# Side-chain replacements in a minibinder against phosphoribosylpyrophosphate synthetase

The target was phosphoribosylpyrophosphate synthetase from Saprospirales.

Target sequence: MKLSKYRTMVDALNKLSQKGYKNGFKLRDKFLESLGSGKKYRPEDLCIVEYHRFEGETNPSDMSVVFALRSKNGEKGTVVSSYGTYANMSLISFLDKVKIQDRTAVAGK

Starting binder: NESERISEREARRLLARAARLLREPNEDSVREASRLLYRVHEYGVITAAQIKDQQRRARAAQARHPHLALLLNEVYLDLKLMLVDVIQERR

Predicted structure:
Amino acid sequence: MKLSKYRTMVDALNKLSQKGYKNGFKLRDKFLESLGSGKKYRPEDLCIVEYHRFEGETNPSDMSVVFALRSKNGEKGTVVSSYGTYANMSLISFLDKVKIQDRTAVAGK
Amino acid sequence: NESERISEREARRLLARAARLLREPNEDSVREASRLLYRVHEYGVITAAQIKDQQRRARAAQARHPHLALLLNEVYLDLKLMLVDVIQERR
Repeated sequence: MKLSKYRTMVDALNKLSQKGYKNGFKLRDKFLESLGSGKKYRPEDLCIVEYHRFEGETNPSDMSVVFALRSKNGEKGTVVSSYGTYANMSLISFLDKVKIQDRTAVAGK
Repeated sequence: NESERISEREARRLLARAARLLREPNEDSVREASRLLYRVHEYGVITAAQIKDQQRRARAAQARHPHLALLLNEVYLDLKLMLVDVIQERR
């Protein structure tokens, strides 16, 4: 596993926004909902493009992962997973069903 | 570097040990299993199939041991990140 090249999660989110990952996604029941578009996505509608892992300085529960996701309709967004929470368990179960993008470069934003 | 790599045989041995540590887990054995899985990913070769096998084992342990659920979910998440690395050939 690899720590993010970005120093902080805020820096990573800002850079991802510049790459078109402008909206946060939130787990609602069995869907990820875009907080920007309001669209709801099932796992088969999404793919994981990249992740960025951050470690807390003093407490393992401060560890988090930002997942950059892309939908079939072209929407790009992020979701944050924080270690040590029950909310994280549900999100990881959802993401387990989400495809992982091949390393082949995807042109575009 | 090459001198820090572990062989395929050593990797299989460490994965087998991680699997045993997850069968009847406690906090210490789950942390050790995580350490071994990290070593195989960092210094050896772990396949997508081997990662998914360990994920199934972590979920089974989680179901049988609710008091360890948060710790075992962290192992599961780490394995998911390793799976992204392997599928994208990032290491």

All structures and binding outcomes here were computed, and none was measured.

## Glutamine 62 to serine, glutamate 74 to leucine, aspartate 85 to glutamine

These replacements sharply lowered the binder's predicted affinity. On its fourth helix, Glu74 had hydrogen-bonded to the target's Gly84 backbone and Asp85 to target Tyr51, while Gln62, on the third, only grazed target Met89. Leucine's side chain cannot hydrogen-bond, which may have mattered, but the mutant had no reliable pose to inspect. The starting design remained the current lead.

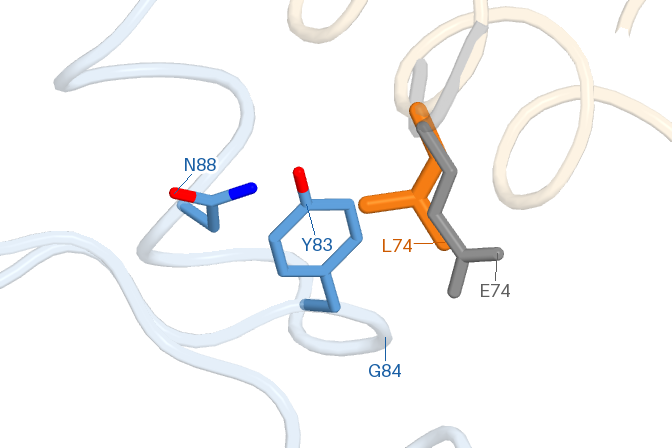
Glutamate 74 to leucine, overlaid on the earlier pose near target Tyr83 and Gly84, with the old side chain gray, the new orange and target residues blue. Only one of the repeated predictions is pictured each time, with dashes for its possible hydrogen bonds; only those that persist from model to model count as bonds in the text.

## Valine 84 to leucine, glutamine 88 to tyrosine

With Leu84 and Tyr88 in place, the binder was predicted to engage the target far worse than the current lead did. Val84 had rested on target Tyr51 and Ile100, and Gln88 had hydrogen-bonded to the backbone of target Val49 and Gln101. A bulky ring probably could not reproduce that amide's bonds, though no dependable pose emerged and either replacement could have been responsible.

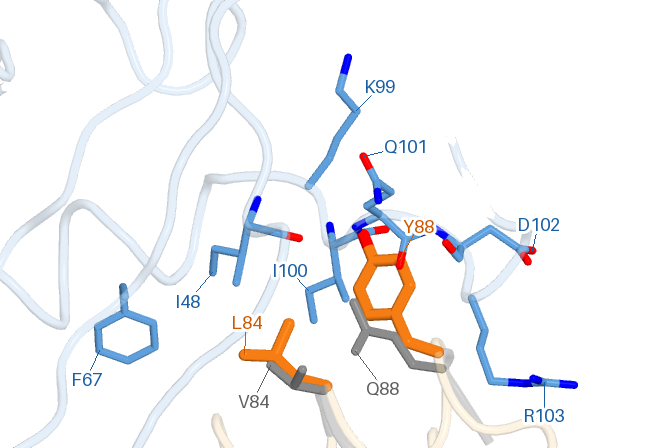
Valine 84 to leucine and glutamine 88 to tyrosine, overlaid on the earlier pose near target Ile100 and Gln101.

## Isoleucine 87 to glycine, arginine 90 to lysine

With Gly87 and Lys90 introduced, modelled affinity fell steeply, and the binder's placement became uncertain. Ile87 had packed against target Ile100, whereas Arg90, in the tail, only brushed target Lys2. Glycine removes a hydrophobic side chain and tends to loosen helices, making it the likelier cause. Neither replacement was kept.

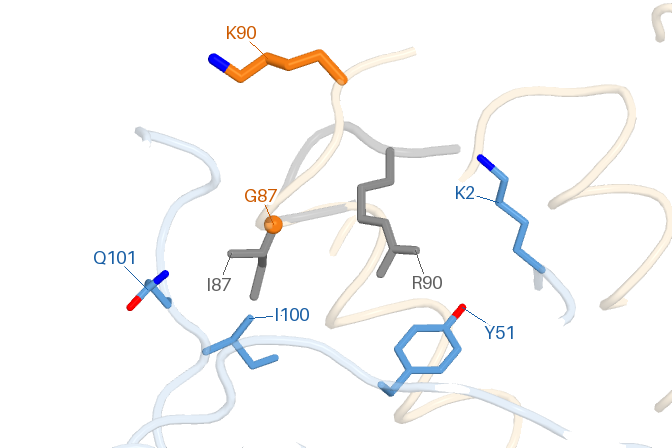
Isoleucine 87 to glycine and arginine 90 to lysine, overlaid on the earlier pose near target Ile100 and Lys2.

## Glutamate 42 to aspartate, lysine 80 to leucine, valine 84 to isoleucine

Bottom line on this trio: improved predicted binding. Lys80 had hydrogen-bonded to the target's Leu95 backbone, and Leu80 instead packed on target Phe67. Ile84 kept valine's partners, target Tyr51 and Ile100, and also reached target Ile48. Position 42, on the second helix, stayed marginal.

Better filling of this hydrophobic patch plausibly outweighed the lost contacts, which included those of binder His41 and Leu81 with target Met1. No replacement was tested alone, and all three went into the new current lead.

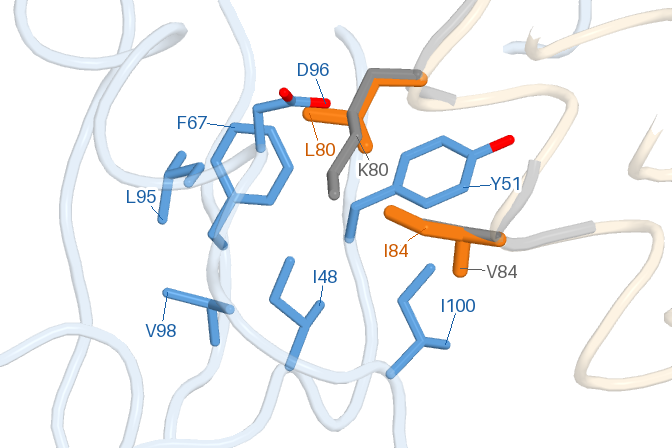
Valine 84 to isoleucine and lysine 80 to leucine, with target Ile48, Tyr51, Phe67 and Leu95.

## Glutamine 55 to methionine, glutamate 89 to aspartate

Within the binder, these changes left predicted affinity about the same. Position 55 skimmed target Asp96 with either side chain. The shorter Asp89 gave up glutamate's salt bridge to target Arg103, and binder Leu80 slipped off target Phe67. That bridge from the tail appeared dispensable, perhaps because exposed ion pairs compete with water. The current lead stayed.

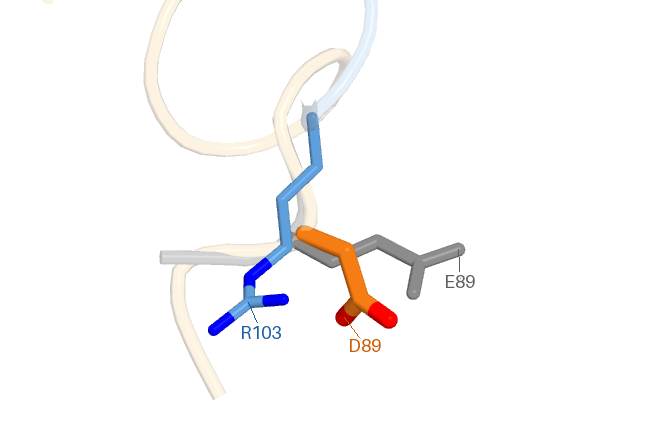
Glutamate 89 to aspartate, with target Arg103.

## Alanine 69 to methionine, glutamate 74 to methionine

Putting methionine at both positions reduced the computed affinity. Met69 lay against target Met89, as alanine had. Met74 kept the packing on target Tyr83 and added Pro60, but lost the hydrogen bond to the target's Gly84 backbone. That bond may have been worth more than the extra packing, and a new salt bridge from binder Arg59 to target Asp96 did not rescue the mutant.

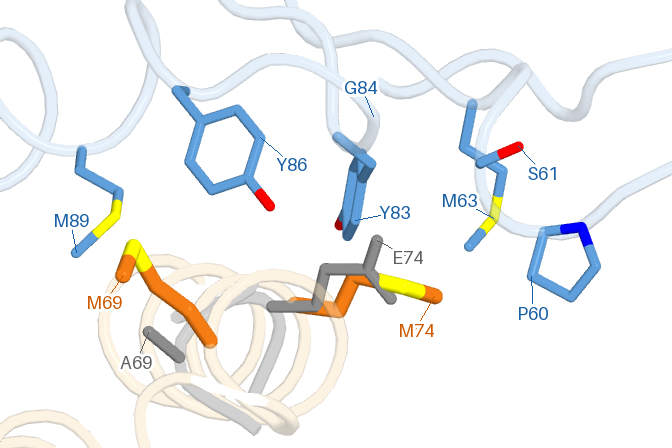
Glutamate 74 to methionine and alanine 69 to methionine, with target Tyr83, Gly84 and Met89.

## Tyrosine 38 to leucine, arginine 59 to threonine, arginine 90 to isoleucine

Carrying Leu38, Thr59 and Ile90, the binder was expected to hold the target about as well as the current lead, which stayed. On the second helix, Leu38 packed on target Met1 just as tyrosine had. Both arginines had made only glancing contacts, Arg59 with target Ile92 and Ser93 and Arg90 with target Lys2 and Tyr51, so there was probably little to lose.

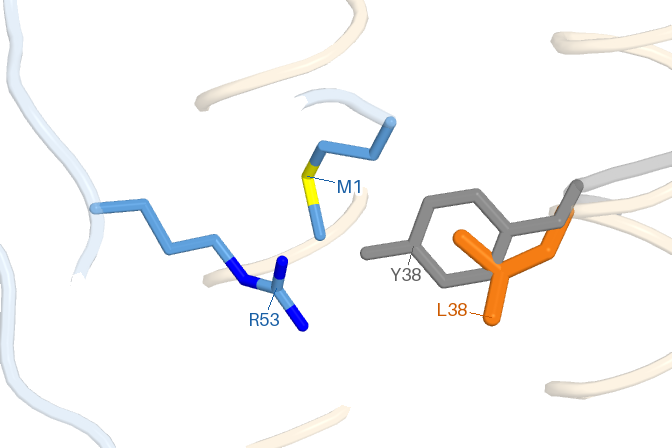
Tyrosine 38 to leucine, with target Met1 and Arg53.

## Leucine 80 to alanine, leucine 81 to tyrosine

Once Ala80 and Tyr81 were introduced, predicted affinity dropped heavily and no trustworthy pose remained. Both leucines had packed on target Phe67, with Leu81 also covering target Tyr51 and Val65. Alanine may have left a gap while tyrosine crowded the neighboring space. The leucines were retained.

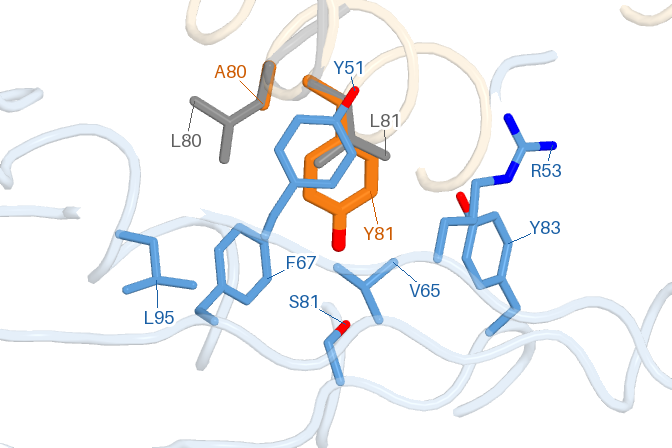
Leucine 81 to tyrosine and leucine 80 to alanine, overlaid on the earlier pose near target Tyr51, Val65 and Phe67.

## Leucine 70 to proline, leucine 81 to valine, isoleucine 84 to valine

The verdict on these three was poorer modelled binding. Leu70 had lain along target Gly84, Thr85, Tyr86 and Met89, but Pro70 merely brushed the first two, and proline can also distort a helix. Val81 kept leucine's partners and added target Met1, while Val84 no longer reached target Ile48. Thinner packing at positions 70 and 84 was a plausible cause, and the mutant was dropped.

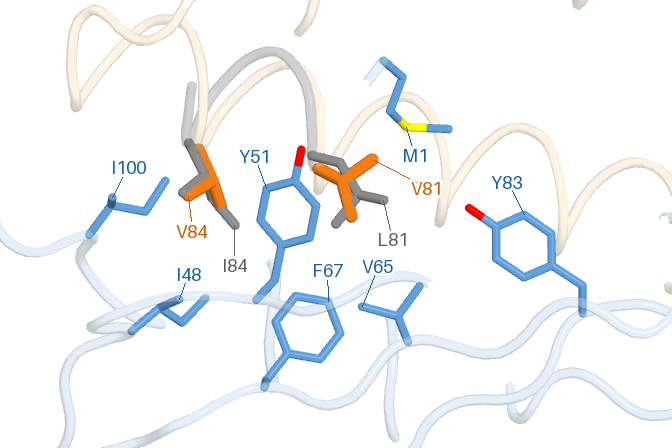
Leucine 81 to valine and isoleucine 84 to valine, with target Ile48, Tyr51, Val65 and Phe67.

## Tyrosine 38 to phenylalanine, arginine 91 to glutamate

These replacements did not appreciably alter the binder's predicted affinity. Phe38 still packed on target Met1, suggesting, as leucine had, that the hydroxyl was unnecessary in this lead. Terminal residue 91 had no lasting target contact with either charge. Neither change was carried forward.

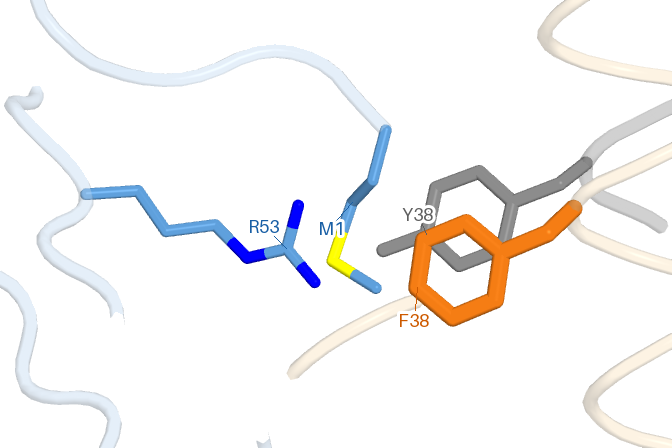
Tyrosine 38 to phenylalanine, with target Met1 and Arg53.

## Leucine 80 to arginine, isoleucine 84 to tyrosine, aspartate 85 to glycine

This set sent the computed affinity far below the current lead's. It put a charge where Leu80 had met target Phe67, and a large ring where Ile84 had fitted among target Ile48, Tyr51 and Ile100. It also removed Asp85's hydrogen bond to target Tyr51. Any of these could have hurt, and without a credible pose they could not be told apart.

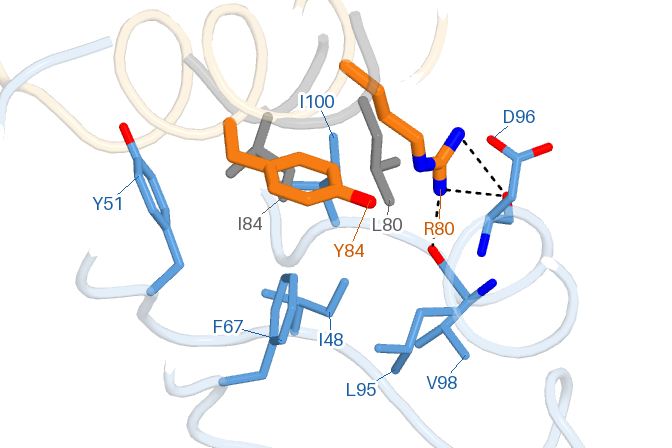
Isoleucine 84 to tyrosine and leucine 80 to arginine, with target Ile48, Tyr51, Phe67 and Ile100.

## Glutamine 62 to asparagine, leucine 83 to valine

With Asn62 and Val83 in place, predicted engagement was worse than for the current lead. Leu83 had packed on target Ile100, which the shorter valine scarcely reached. Asn62 lost glutamine's faint contact with target Met89, and binder Ala69 and Leu70 also came off that methionine. Reduced hydrophobic cover at both ends of the helix may explain the decline, despite small gains elsewhere.

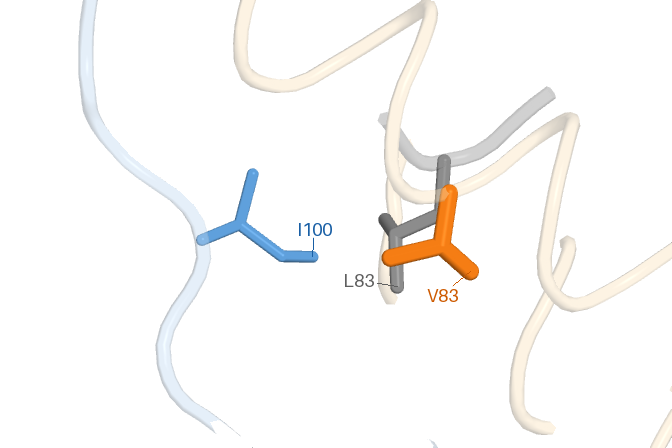
Leucine 83 to valine, with target Ile100.

## Leucine 80 to glutamate, leucine 81 to methionine

After Glu80 and Met81 went in, modelled affinity fell a long way, and the binder found no convincing pose. Both leucines had sat against target Phe67. Methionine is a fairly conservative substitute, so I would suspect the carboxylate, which is costly to shield from water beside a hydrophobic patch. The current lead was unchanged.

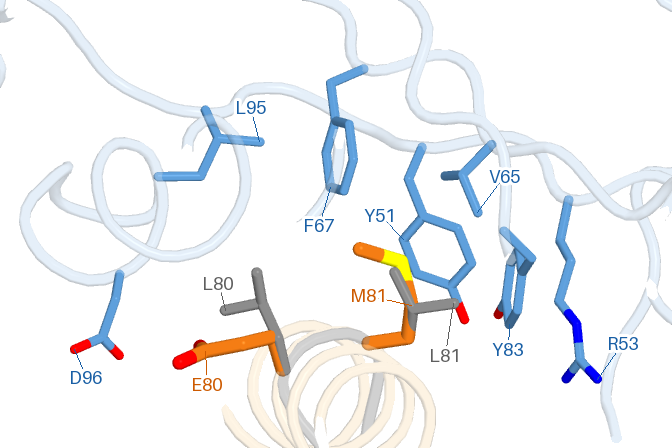
Leucine 81 to methionine and leucine 80 to glutamate, overlaid on the earlier pose near target Phe67 and Leu95.

## Glutamate 74 to aspartate, tyrosine 76 to arginine

Bottom line on this pair: stronger predicted binding. Asp74 preserved glutamate's packing on target Tyr83 and its hydrogen bond to the target's Gly84 backbone. Arg76 still lay against target Ile92 but turned tyrosine's hydrogen bond with target Asp96 into a salt bridge. Arginine suits such a spot, with a greasy stem and a charged tip.

Elsewhere, binder Asp78 gained a salt bridge to target Arg53 and Leu77 reached target Val65 and Ser81, although Leu70 left target Gly84 and Tyr86. The benefit may have come from this wider adjustment as well as the new charge. Both replacements joined the current lead.

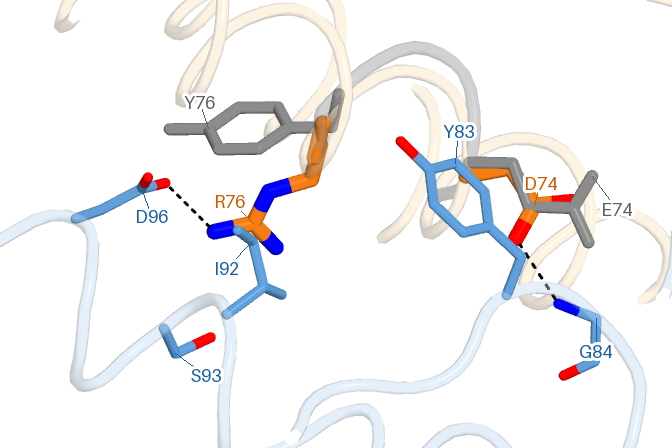
Tyrosine 76 to arginine and glutamate 74 to aspartate, with target Tyr83, Gly84, Ile92 and Asp96.

## Leucine 77 to aspartate, leucine 81 to glutamate

These two acids greatly decreased the binder's expected affinity, leaving its position unresolved. The leucines, a helical turn apart, had both covered target Val65 and Phe67, with Leu77 also on target Tyr83 and Ile92 and Leu81 on target Tyr51. Burying charges in this largely nonpolar center was probably too costly, even with target Arg53 nearby.

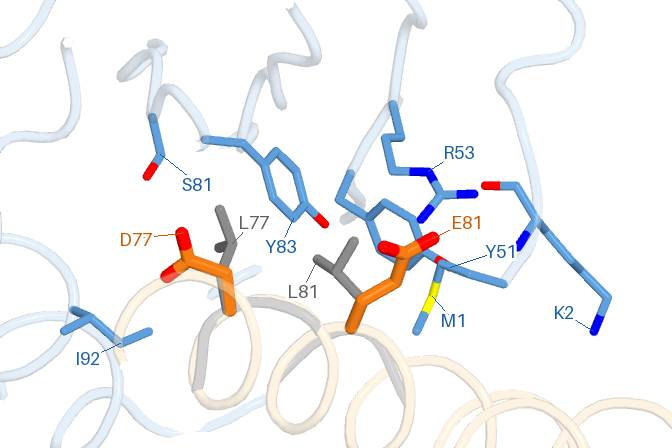
Leucine 81 to glutamate and leucine 77 to aspartate, overlaid on the earlier pose near target Tyr51, Arg53, Tyr83 and Ile92.

## Leucine 70 to phenylalanine, arginine 76 to tyrosine, isoleucine 84 to lysine

With Phe70, Tyr76 and Lys84, predicted affinity fell far short of the current lead's. Phe70 lost leucine's packing on target Met89, and Tyr76 traded the salt bridge with target Asp96 back for a hydrogen bond. Lys84 left target Tyr51 and Phe67 and hydrogen-bonded to the backbone of target Leu95, Asp96 and Val98. Binder Leu77 also came off Phe67. The new polar contacts apparently could not repay the lost packing.

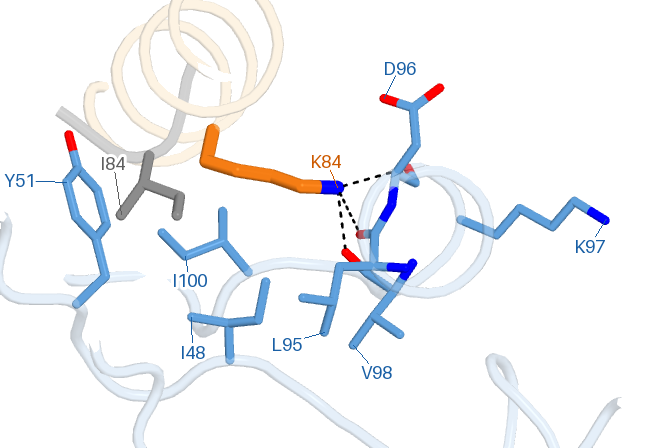
Isoleucine 84 to lysine, with target Tyr51, Leu95, Asp96 and Val98.

## Leucine 80 to isoleucine, leucine 81 to tyrosine, isoleucine 84 to methionine

Making these replacements caused a large loss of computed affinity. All three positions lost contact with target Phe67. Ile80 shifted toward target Tyr51 and Asp96, Tyr81 left target Val65 and Met1 and met Lys2, and Met84 picked up target Glu50. Hydrophobic character alone was evidently insufficient, and shape probably mattered too. The current lead stood.

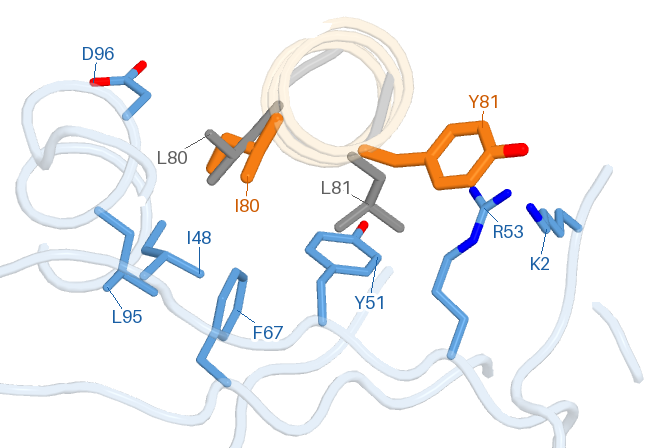
Leucine 80 to isoleucine and leucine 81 to tyrosine, with target Lys2, Tyr51, Phe67 and Leu95.

## What the predictions favored

The best design combined glutamate 42 to aspartate, glutamate 74 to aspartate, tyrosine 76 to arginine, lysine 80 to leucine and valine 84 to isoleucine. It was predicted to bind better than the starting design, with a confidently modelled interface.

Final binder: NESERISEREARRLLARAARLLREPNEDSVREASRLLYRVHDYGVITAAQIKDQQRRARAAQARHPHLALLLNDVRLDLLLMLIDVIQERR

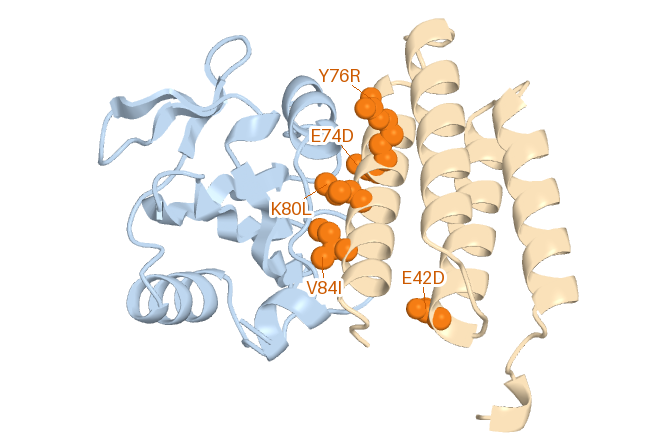
The whole final complex, with the target pale blue, the binder pale orange and the side chains that differ from the start as orange spheres.

The binder's fourth helix carried most of the interface. The predictions favored leucines at 77, 80 and 81 and isoleucine at 84, all meeting target Phe67 and between them covering target Ile48, Tyr51, Val65, Ile92 and Leu95. They also favored enough aliphatic bulk at the ends, with Leu70 on target Met89 and Leu83 and Ile87 on target Ile100.

Around that core, the preferred design had polar side chains with matching partners: an acid at 74 for the target's Gly84 backbone, Arg76 for target Asp96, Asp78 for target Arg53, Asp85 for target Tyr51, and Gln88 for the backbone of target Val49 and Gln101. Binder positions 38, 55, 59 and 89 to 91 tolerated the replacements tried.

Since replacements always came in groups, single-position rules remain inferences. With that caveat, the predictions argued against adding charges or aromatic rings to the aliphatic core, putting glycine or proline in the binding helix, shortening the side chains on target Ile100, and trading the hydrogen bonds at 74, 85 or 88 for other chemistry.